# Nanobody substitutions against a response regulator

The target is a response regulator transcription factor from Alphaproteobacteria.

Target sequence: MKQTATRNGNRILIVDDDDDFRQILSQQMQLHEGFVATQVATAADALRESRNNSYDFIILDVGLPDMDGREACRVMRRNGVTTPIIMLTGADTEVDTILGLDSGANDYVTKPFRIEVLLARIRALDH

Starting nanobody, numbered sequentially along the chain: DVQLQASGGGSVQAGGSLRLSCVASQNNIFDFLSGWYRQVPGSQRERVALILQRGTEYAGSVEGRFTISRDNAKNSIYLQMNNLKPEDSAVYYCRALNTDSYWGQGTQVTVSS

Folding the sequences together gives this model.
């Protein structure tokens, strides 16, 4: 595996209410890919973070406790956030995928997923 | 729905070994993040061992003594527990992470001094 000393965008916001999954995903991205990860567990905190801080990527779970993540994504876009957003969906139906396309997200990954797939999707959005 | 069945618990004297198994009802459940947790009555469940896409991770209290492994052909993960100590006594649970929180039934491990 090629180790790159510098990445053009390395700040990532991870939004998922499953504490263990969120912590493990963050750890894997920091340790093995050089990201600087900020973690939040709710849509409200995600909206605040996206407004107050610059991020290079956002990983946004659909199943948040306070708001559907697709609606949070729409709010972010209305607020002028242009950051690449990858939605994580627990539903794997075509209906959920179609609803996600209207959210303004750049890509979708259906749970369960391999972390390598998520990383490949991030790289594709990086250029 | 996915079902996880944990087994292999029992009673053992300190210094002994046990091997826990967790079998999934569907293929490929353990292709993702998965692991073992344990719980002593009155406490929160704690992470014991995880299988990650790039390696494994262990709680400091079990590192060097426990080994987690996966056999995708059998839809199973395992926890080999060596040099067991009384403080390892707990109900052990398996879990497939990055799913909708599928938990196995617990299996009791009791280590006597």
């Amino acid at each position: 595996m090629k180790q790159t000393a510098t990445r053009n965008g390395n700040r990532i916001l991870i939004v998922d209410d499953d504490d263990d999954f969120r912590q493990i995903l963050s750890q894997q991205m920091q340790l093995h890919e050089g990201f600087v990860a900020t973690q939040v567990a709710t849509a409200a905190d995600a909206l605040r973070e996206s407004r107050n801080n610059s991020y290079d990527f956002i990983i946004l779970d659909v199943g948040l406790p306070d708001m559907d993540g697709r609606e949070a994504c729409r709010v972010m876009r209305r607020n002028g956030v242009t950051t690449p957003i990858i939605m994580l969906t627990g539903a794997d139906t075509e209906v959920d995928t179609i609803l996600g396309l209207d959210s303004g997200a750049n890509d979708y990954v259906t749970k369960p997923f391999r972390i390598e797939v998520l990383l490949a999707r991030i790289r594709a959005l990086d250029h | 729905d996915v079902q996880l069945q944990a087994s292999g618990g029992g009673s053992v004297q300190a210094g002994g070994s046990l091997r826990l198994s967790c079998v999934a009802s569907q293929n490929n459940i353990f292709d993702f993040l998965s692991g073992w947790y344990r719980q002593v009555p009155g406490s929160q469940r704690e992470r014991v061992a995880l299988i990650l896409q790039r390696g494994t991770e262990y709680a400091g209290s079990v590192e060097g003594r426990f080994t987690i492994s996966r056999d995708n052909a059998k839809n199973s993960i395992y926890l080999q527990m060596n040099n067991l100590k009384p403080e390892d006594s707990a109900v052990y649970y398996c879990r497939a992470l990055n799913t909708d929180s599928y938990w196995g039934q617990g299996t009791q491990v009791t280590v006597s001094s």

All structures and changes in binding described here come from computation, not measurement.

## 1. R to T at position 54

The binder's R54, in CDR2, rests against the target's H32. Would you expect replacing it with T to destabilise the complex?

Yes, the complex is likely destabilised, so the starting design remains the parent sequence. The variant cannot be placed reliably on the target. Threonine may be too short to reach H32.

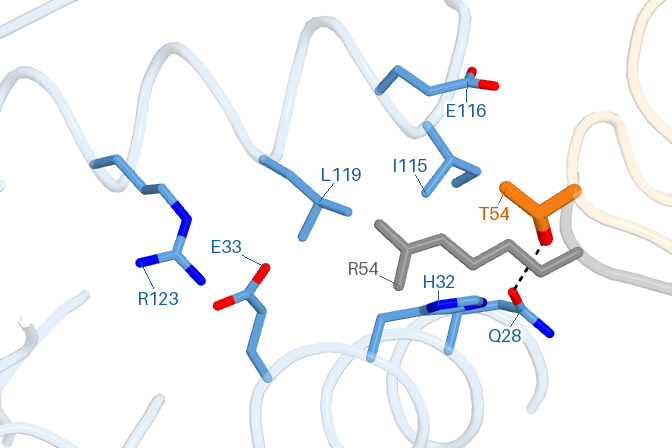
R (gray) to T (orange) at binder position 54, with target residues in blue, including H32, I115 and E116. In every panel, a dashed line is a polar contact in that particular model; the text goes by what most predictions agree on, which may be fewer bonds.

## 2. E to N at position 57

In CDR2, E57 hydrogen-bonds to the target's Q27. What would you expect N here to do to the strength of binding, if anything?

Probably strengthen it, according to the prediction, and this variant becomes the parent sequence. N57 keeps the hydrogen bond and also lies against target I24. The binder shifts: its F32 and L52 gain contact with target F21, and its L50 with target D20, while its F32, L33 and N98 lose target R114, I115 and F21, respectively. A shorter, neutral amide may fit better beside this helix, though the gain could also come from the wider rearrangement.

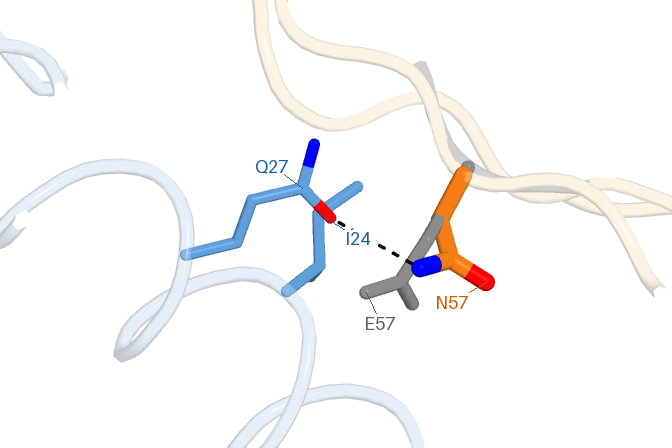
E to N at binder position 57, beside target I24 and Q27.

## 3. R to Y at position 54

In the new parent sequence, R54 has no consistent partner on the target. Is binding worse or better with Y in its place?

Much worse, by prediction, and R54 stays. No dependable binding arrangement emerges. Both tyrosine and threonine remove a positive charge, which may matter, but the parent's contacts do not explain the loss.

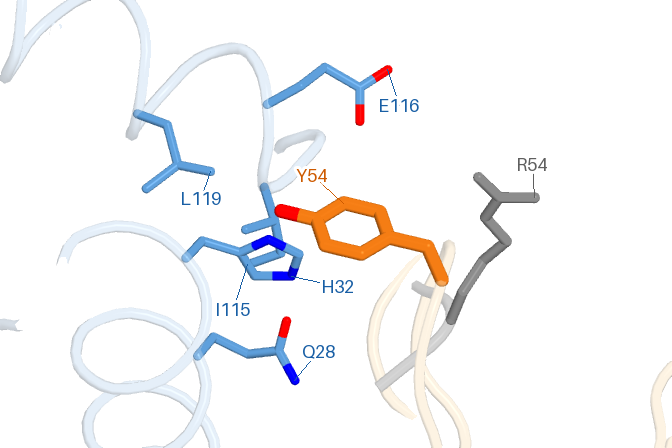
R to Y at binder position 54, with target Q28, H32 and E116.

## 4. F to L at position 32

F32, in CDR1, nestles against the target's F21 and its loop residues K111, P112 and F113. How would you characterise the effect of L here on binding?

Strongly unfavourable: predicted binding suffers, and F32 is kept. The variant's position on the target is uncertain. Leucine is also hydrophobic, but it probably cannot span this patch as a broad, flat ring does.

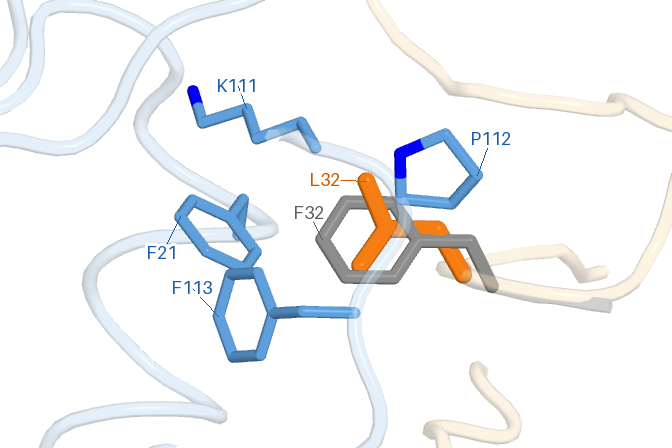
F to L at binder position 32, with target F21, K111, P112 and F113.

## 5. N to L at position 98

The binder's N98, in CDR3, touches target P112. Would you expect substituting L to destabilise the complex?

Yes, it is likely destabilised a great deal, so N98 remains. Modelling yields no trustworthy complex. Leucine is close to asparagine in size, which suggests that the amide's polarity or shape matters, perhaps for the conformation of CDR3.

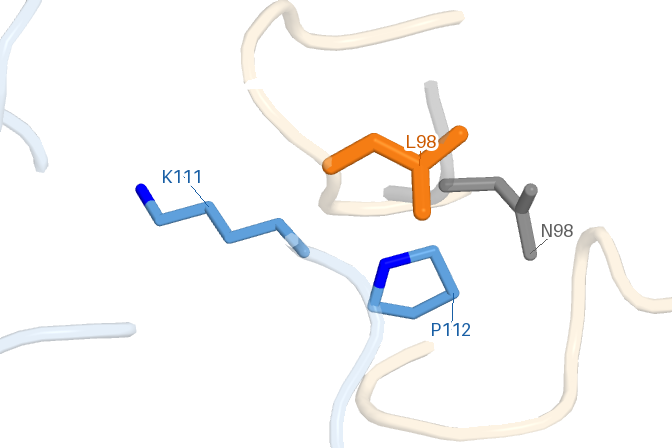
N to L at binder position 98, near target K111 and P112.

## 6. N to Y at position 57

The binder's N57 contacts target I24 and hydrogen-bonds to target Q27. What, if anything, would you expect Y here to do to binding strength?

It is predicted to weaken binding sharply, and the parent sequence keeps N57. The variant finds no clear placement. Tyrosine can form hydrogen bonds, but its bulky ring probably carries the hydroxyl too far out to stand in for the amide.

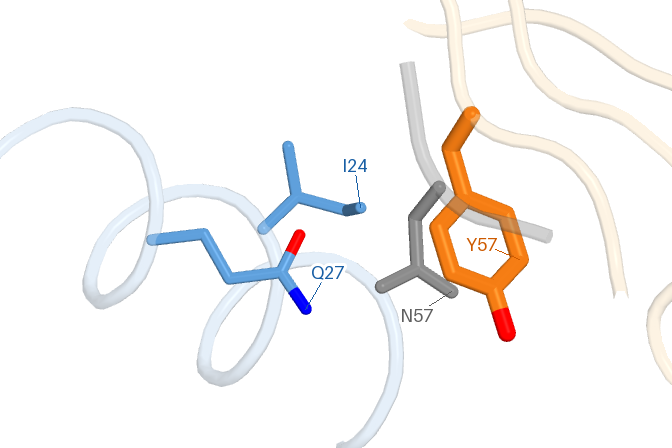
N to Y at binder position 57, beside target I24 and Q27.

## 7. L to E at position 50

L50, in CDR2, sits against the target's D20 and I24. Is binding worse or better with E at this position?

Far worse in the prediction, so the substitution is dropped. There is no reliable structure to inspect, but glutamate would plausibly be repelled by D20 and make a poor neighbour for the nonpolar I24.

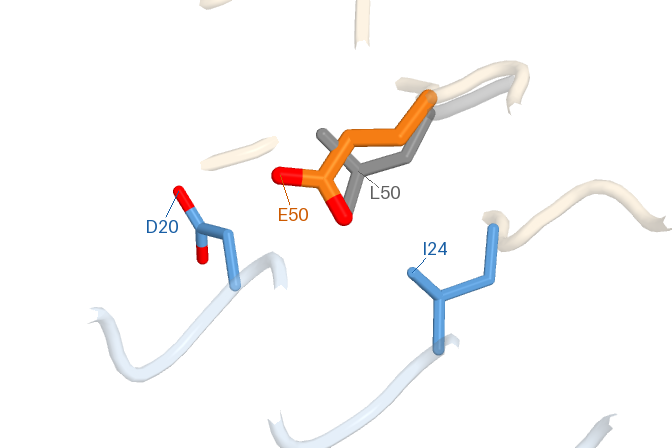
L to E at binder position 50, with target D20 and I24.

## 8. N to D at position 57

The binder's N57 still meets target I24 and Q27. How would you characterise the effect on binding of changing it to D?

Very unfavourable: computed binding suffers, and N57 is retained. How the variant would sit is unresolved. Aspartate has nearly asparagine's shape, but is negative and cannot donate a side-chain hydrogen bond. Since glutamate also fares worse than asparagine, the site seems to prefer a neutral amide to an acid.

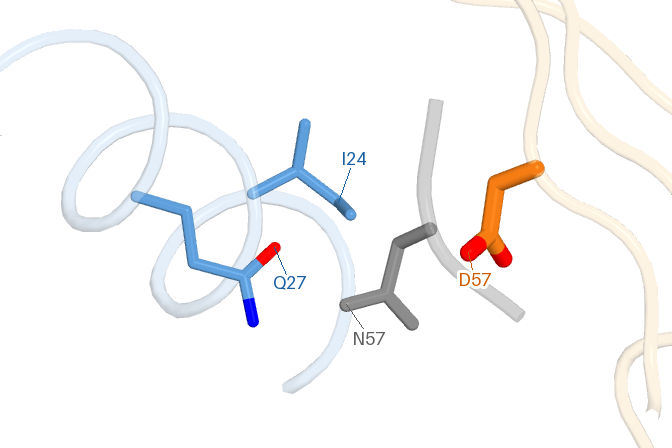
N to D at binder position 57, beside target I24 and Q27.

## 9. R to K at position 54

R54 makes no lasting target contact in the parent sequence. Would you expect exchanging it for K to destabilise the complex?

Yes, the predicted destabilisation is large, and R54 stays. No well-defined complex is obtained. Lysine keeps the positive charge, so charge alone cannot account for the preference over T, Y and K. Arginine's reach or its flat guanidinium group may matter, although the parent's contacts offer no explanation.

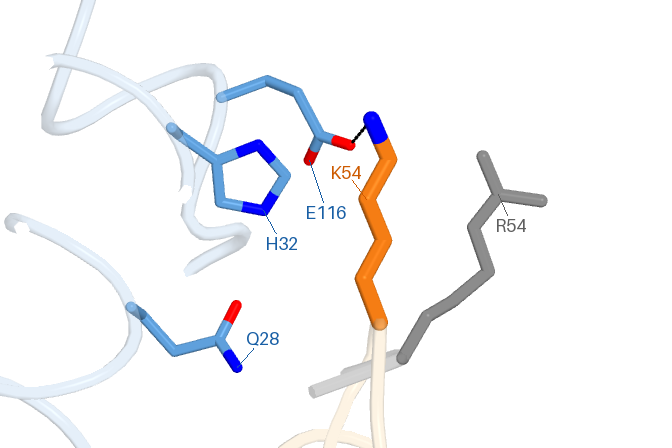
R to K at binder position 54, with target Q28, H32 and E116.

## 10. L to F at position 50

The binder's L50 lies against target D20 and I24. What would you expect F here to do to the strength of binding?

The expected result is much weaker binding, so L50 is kept. The variant cannot be positioned with any certainty. A rigid ring may crowd the target helix. Together with the glutamate result, this suggests a need for a nonpolar side chain of moderate size.

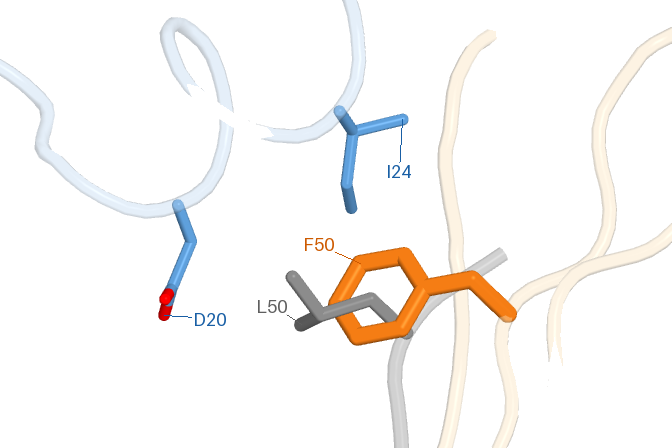
L to F at binder position 50, with target D20 and I24.

## 11. R to Y at position 95

R95, in CDR3, forms salt bridges with the target's D18 and D20. Is binding worse or better with Y instead?

Predicted binding is far worse, and R95 remains. No convincing arrangement on the target appears. Neutral tyrosine cannot replace either salt bridge, probably leaving the two neighbouring acids poorly compensated.

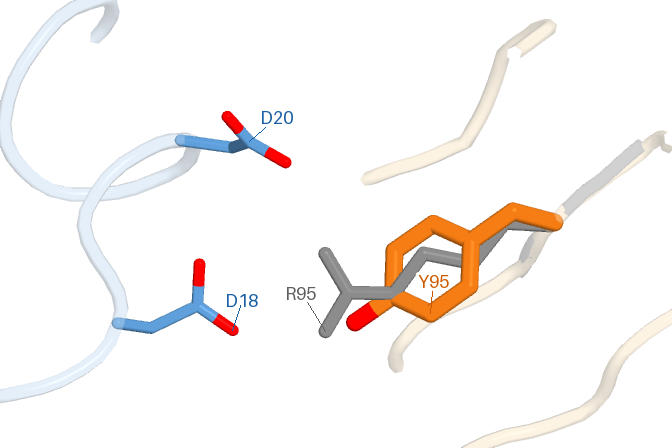
R to Y at binder position 95, with target D18 and D20.

## 12. L to N at position 52

In CDR2, L52 presses against the target's F21 and I24. How would you characterise the effect of N here on binding?

Highly unfavourable: modelled binding suffers, and the parent sequence is unchanged. The bound geometry is uncertain. Burying an amide against these hydrophobic side chains would likely cost it hydrogen bonds to water without supplying new ones.

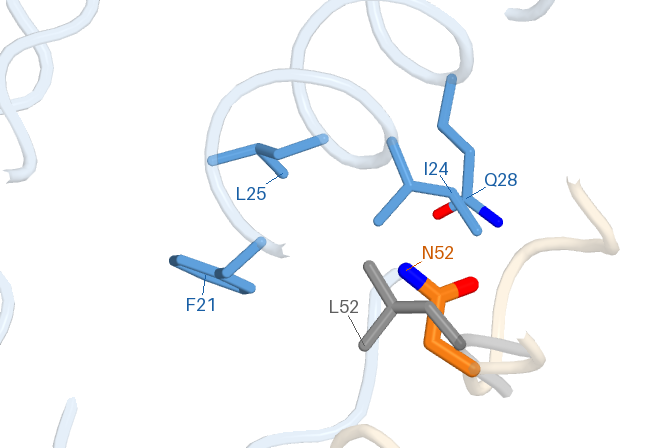
L to N at binder position 52, with target F21, I24, L25 and Q28.

## 13. T to K at position 99

T99, in CDR3, only grazes the target's P112. Would you expect K at this position to destabilise the complex?

No, the complex is likely stabilised, and K99 joins N57 in the parent sequence. The lysine brushes target P112 and now also D92. Attraction to that acid is a possible reason, but such light contacts do not establish a salt bridge or fully explain the gain.

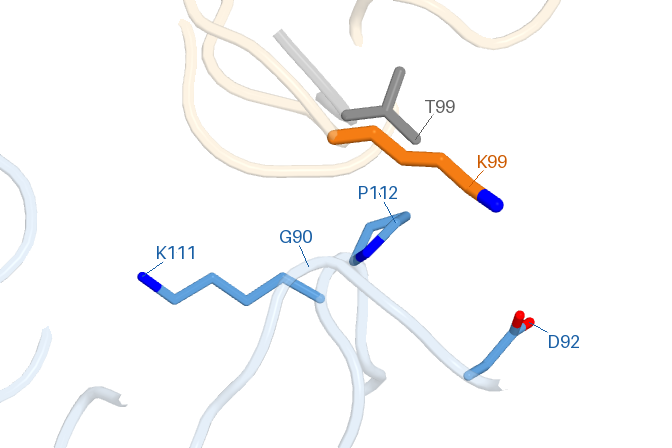
T to K at binder position 99, near target G90, D92, K111 and P112.

## 14. L to R at position 33

L33, in CDR1, leans on the target's F21. What, if anything, would you expect R here to do to binding strength?

It is predicted to weaken binding greatly, so L33 stays. The variant has no credible placement. A long, charged side chain is probably hard to accommodate on the hydrophobic surface around F21.

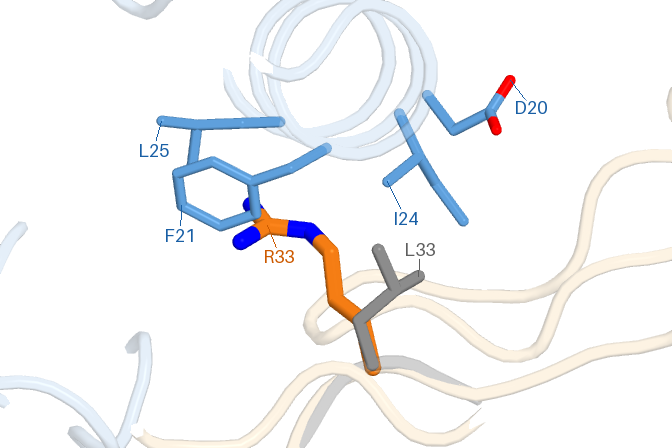
L to R at binder position 33, with target D20, F21, I24 and L25.

## 15. L to F at position 52

In the current parent sequence, L52 contacts the target's I24, L25, Q28 and I115. Is binding worse or better with F here?

Better, by prediction, and F52 is carried forward. The ring touches target I24, Q28 and I115, but not L25. Elsewhere, binder L33 gains contact with target I24 as binder L50 and N57 lose it, and binder Q53 stops packing against target I115. The larger nonpolar side chain may fill the space between the target's helices more snugly, which also fits asparagine's poor showing here.

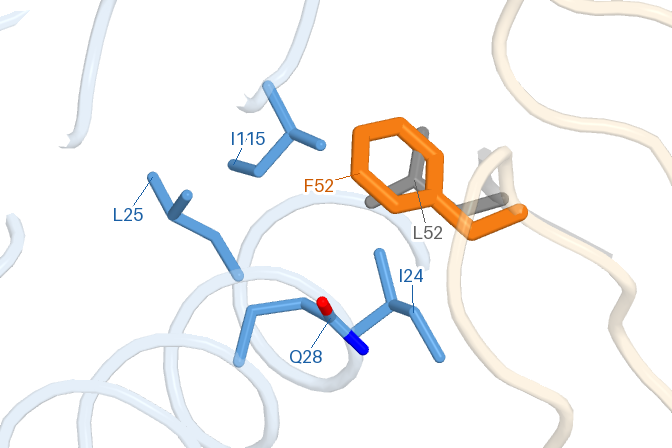
L to F at binder position 52, with target I24, L25, Q28 and I115.

## 16. F to V at position 32

The binder's F32 covers target F21, K111, P112 and F113. How would you characterise the effect on binding of replacing it with V?

Markedly unfavourable: predicted binding falls a long way, and F32 is retained. V32 reaches only P112, and binder N57 loses its hydrogen bond to target Q27. As with leucine, a smaller aliphatic side chain seems unable to do the ring's job.

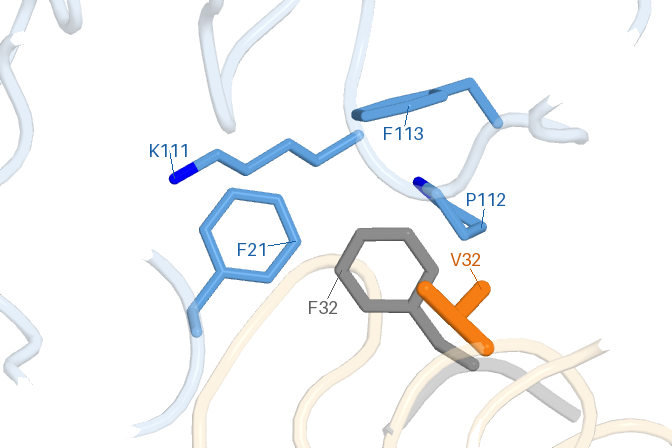
F to V at binder position 32, with target F21, K111, P112 and F113.

## What does this target want from a binder?

The best design carries E to N at position 57, T to K at position 99 and L to F at position 52. It is predicted to bind far better than the starting nanobody, with a confidently modelled interface.

Final sequence: DVQLQASGGGSVQAGGSLRLSCVASQNNIFDFLSGWYRQVPGSQRERVALIFQRGTNYAGSVEGRFTISRDNAKNSIYLQMNNLKPEDSAVYYCRALNKDSYWGQGTQVTVSS

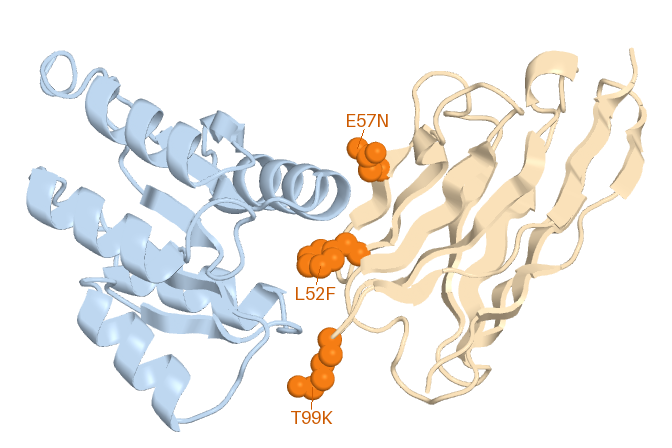
The whole final complex, with the target in pale blue, the binder in pale orange and side chains that differ from the start as orange spheres.

The predictions favour a closely fitted hydrophobic centre over the target's F21, I24, P112 and I115. On the binder, that means aromatic rings at positions 32 and 52 and leucines at 33 and 50. Binder L97 also touches target F21, but is untested.

Around that centre, they favour polar and positive partners. Binder R95 pairs with target D18 and D20, and the untested framework residues Y37 and R47 also engage D20. Small neutral amides suit binder positions 57 and 98, beside target Q27 and P112 respectively, while lysine is preferred to threonine at 99. In the final model, binder R54 lies against target H32 and I115 and forms a salt bridge with E116, a possible clue to the preference for arginine. Its untested neighbour Q53 hydrogen-bonds to the target backbone at F113 and I115.

The predictions disfavour putting charged or polar side chains into the binder's hydrophobic centre, as with R at 33, E at 50 or N at 52. They also argue against smaller aliphatic residues at 32, rings at 50 or 57, acids at 57, leucine at 98, and giving up the arginine at 54 or 95.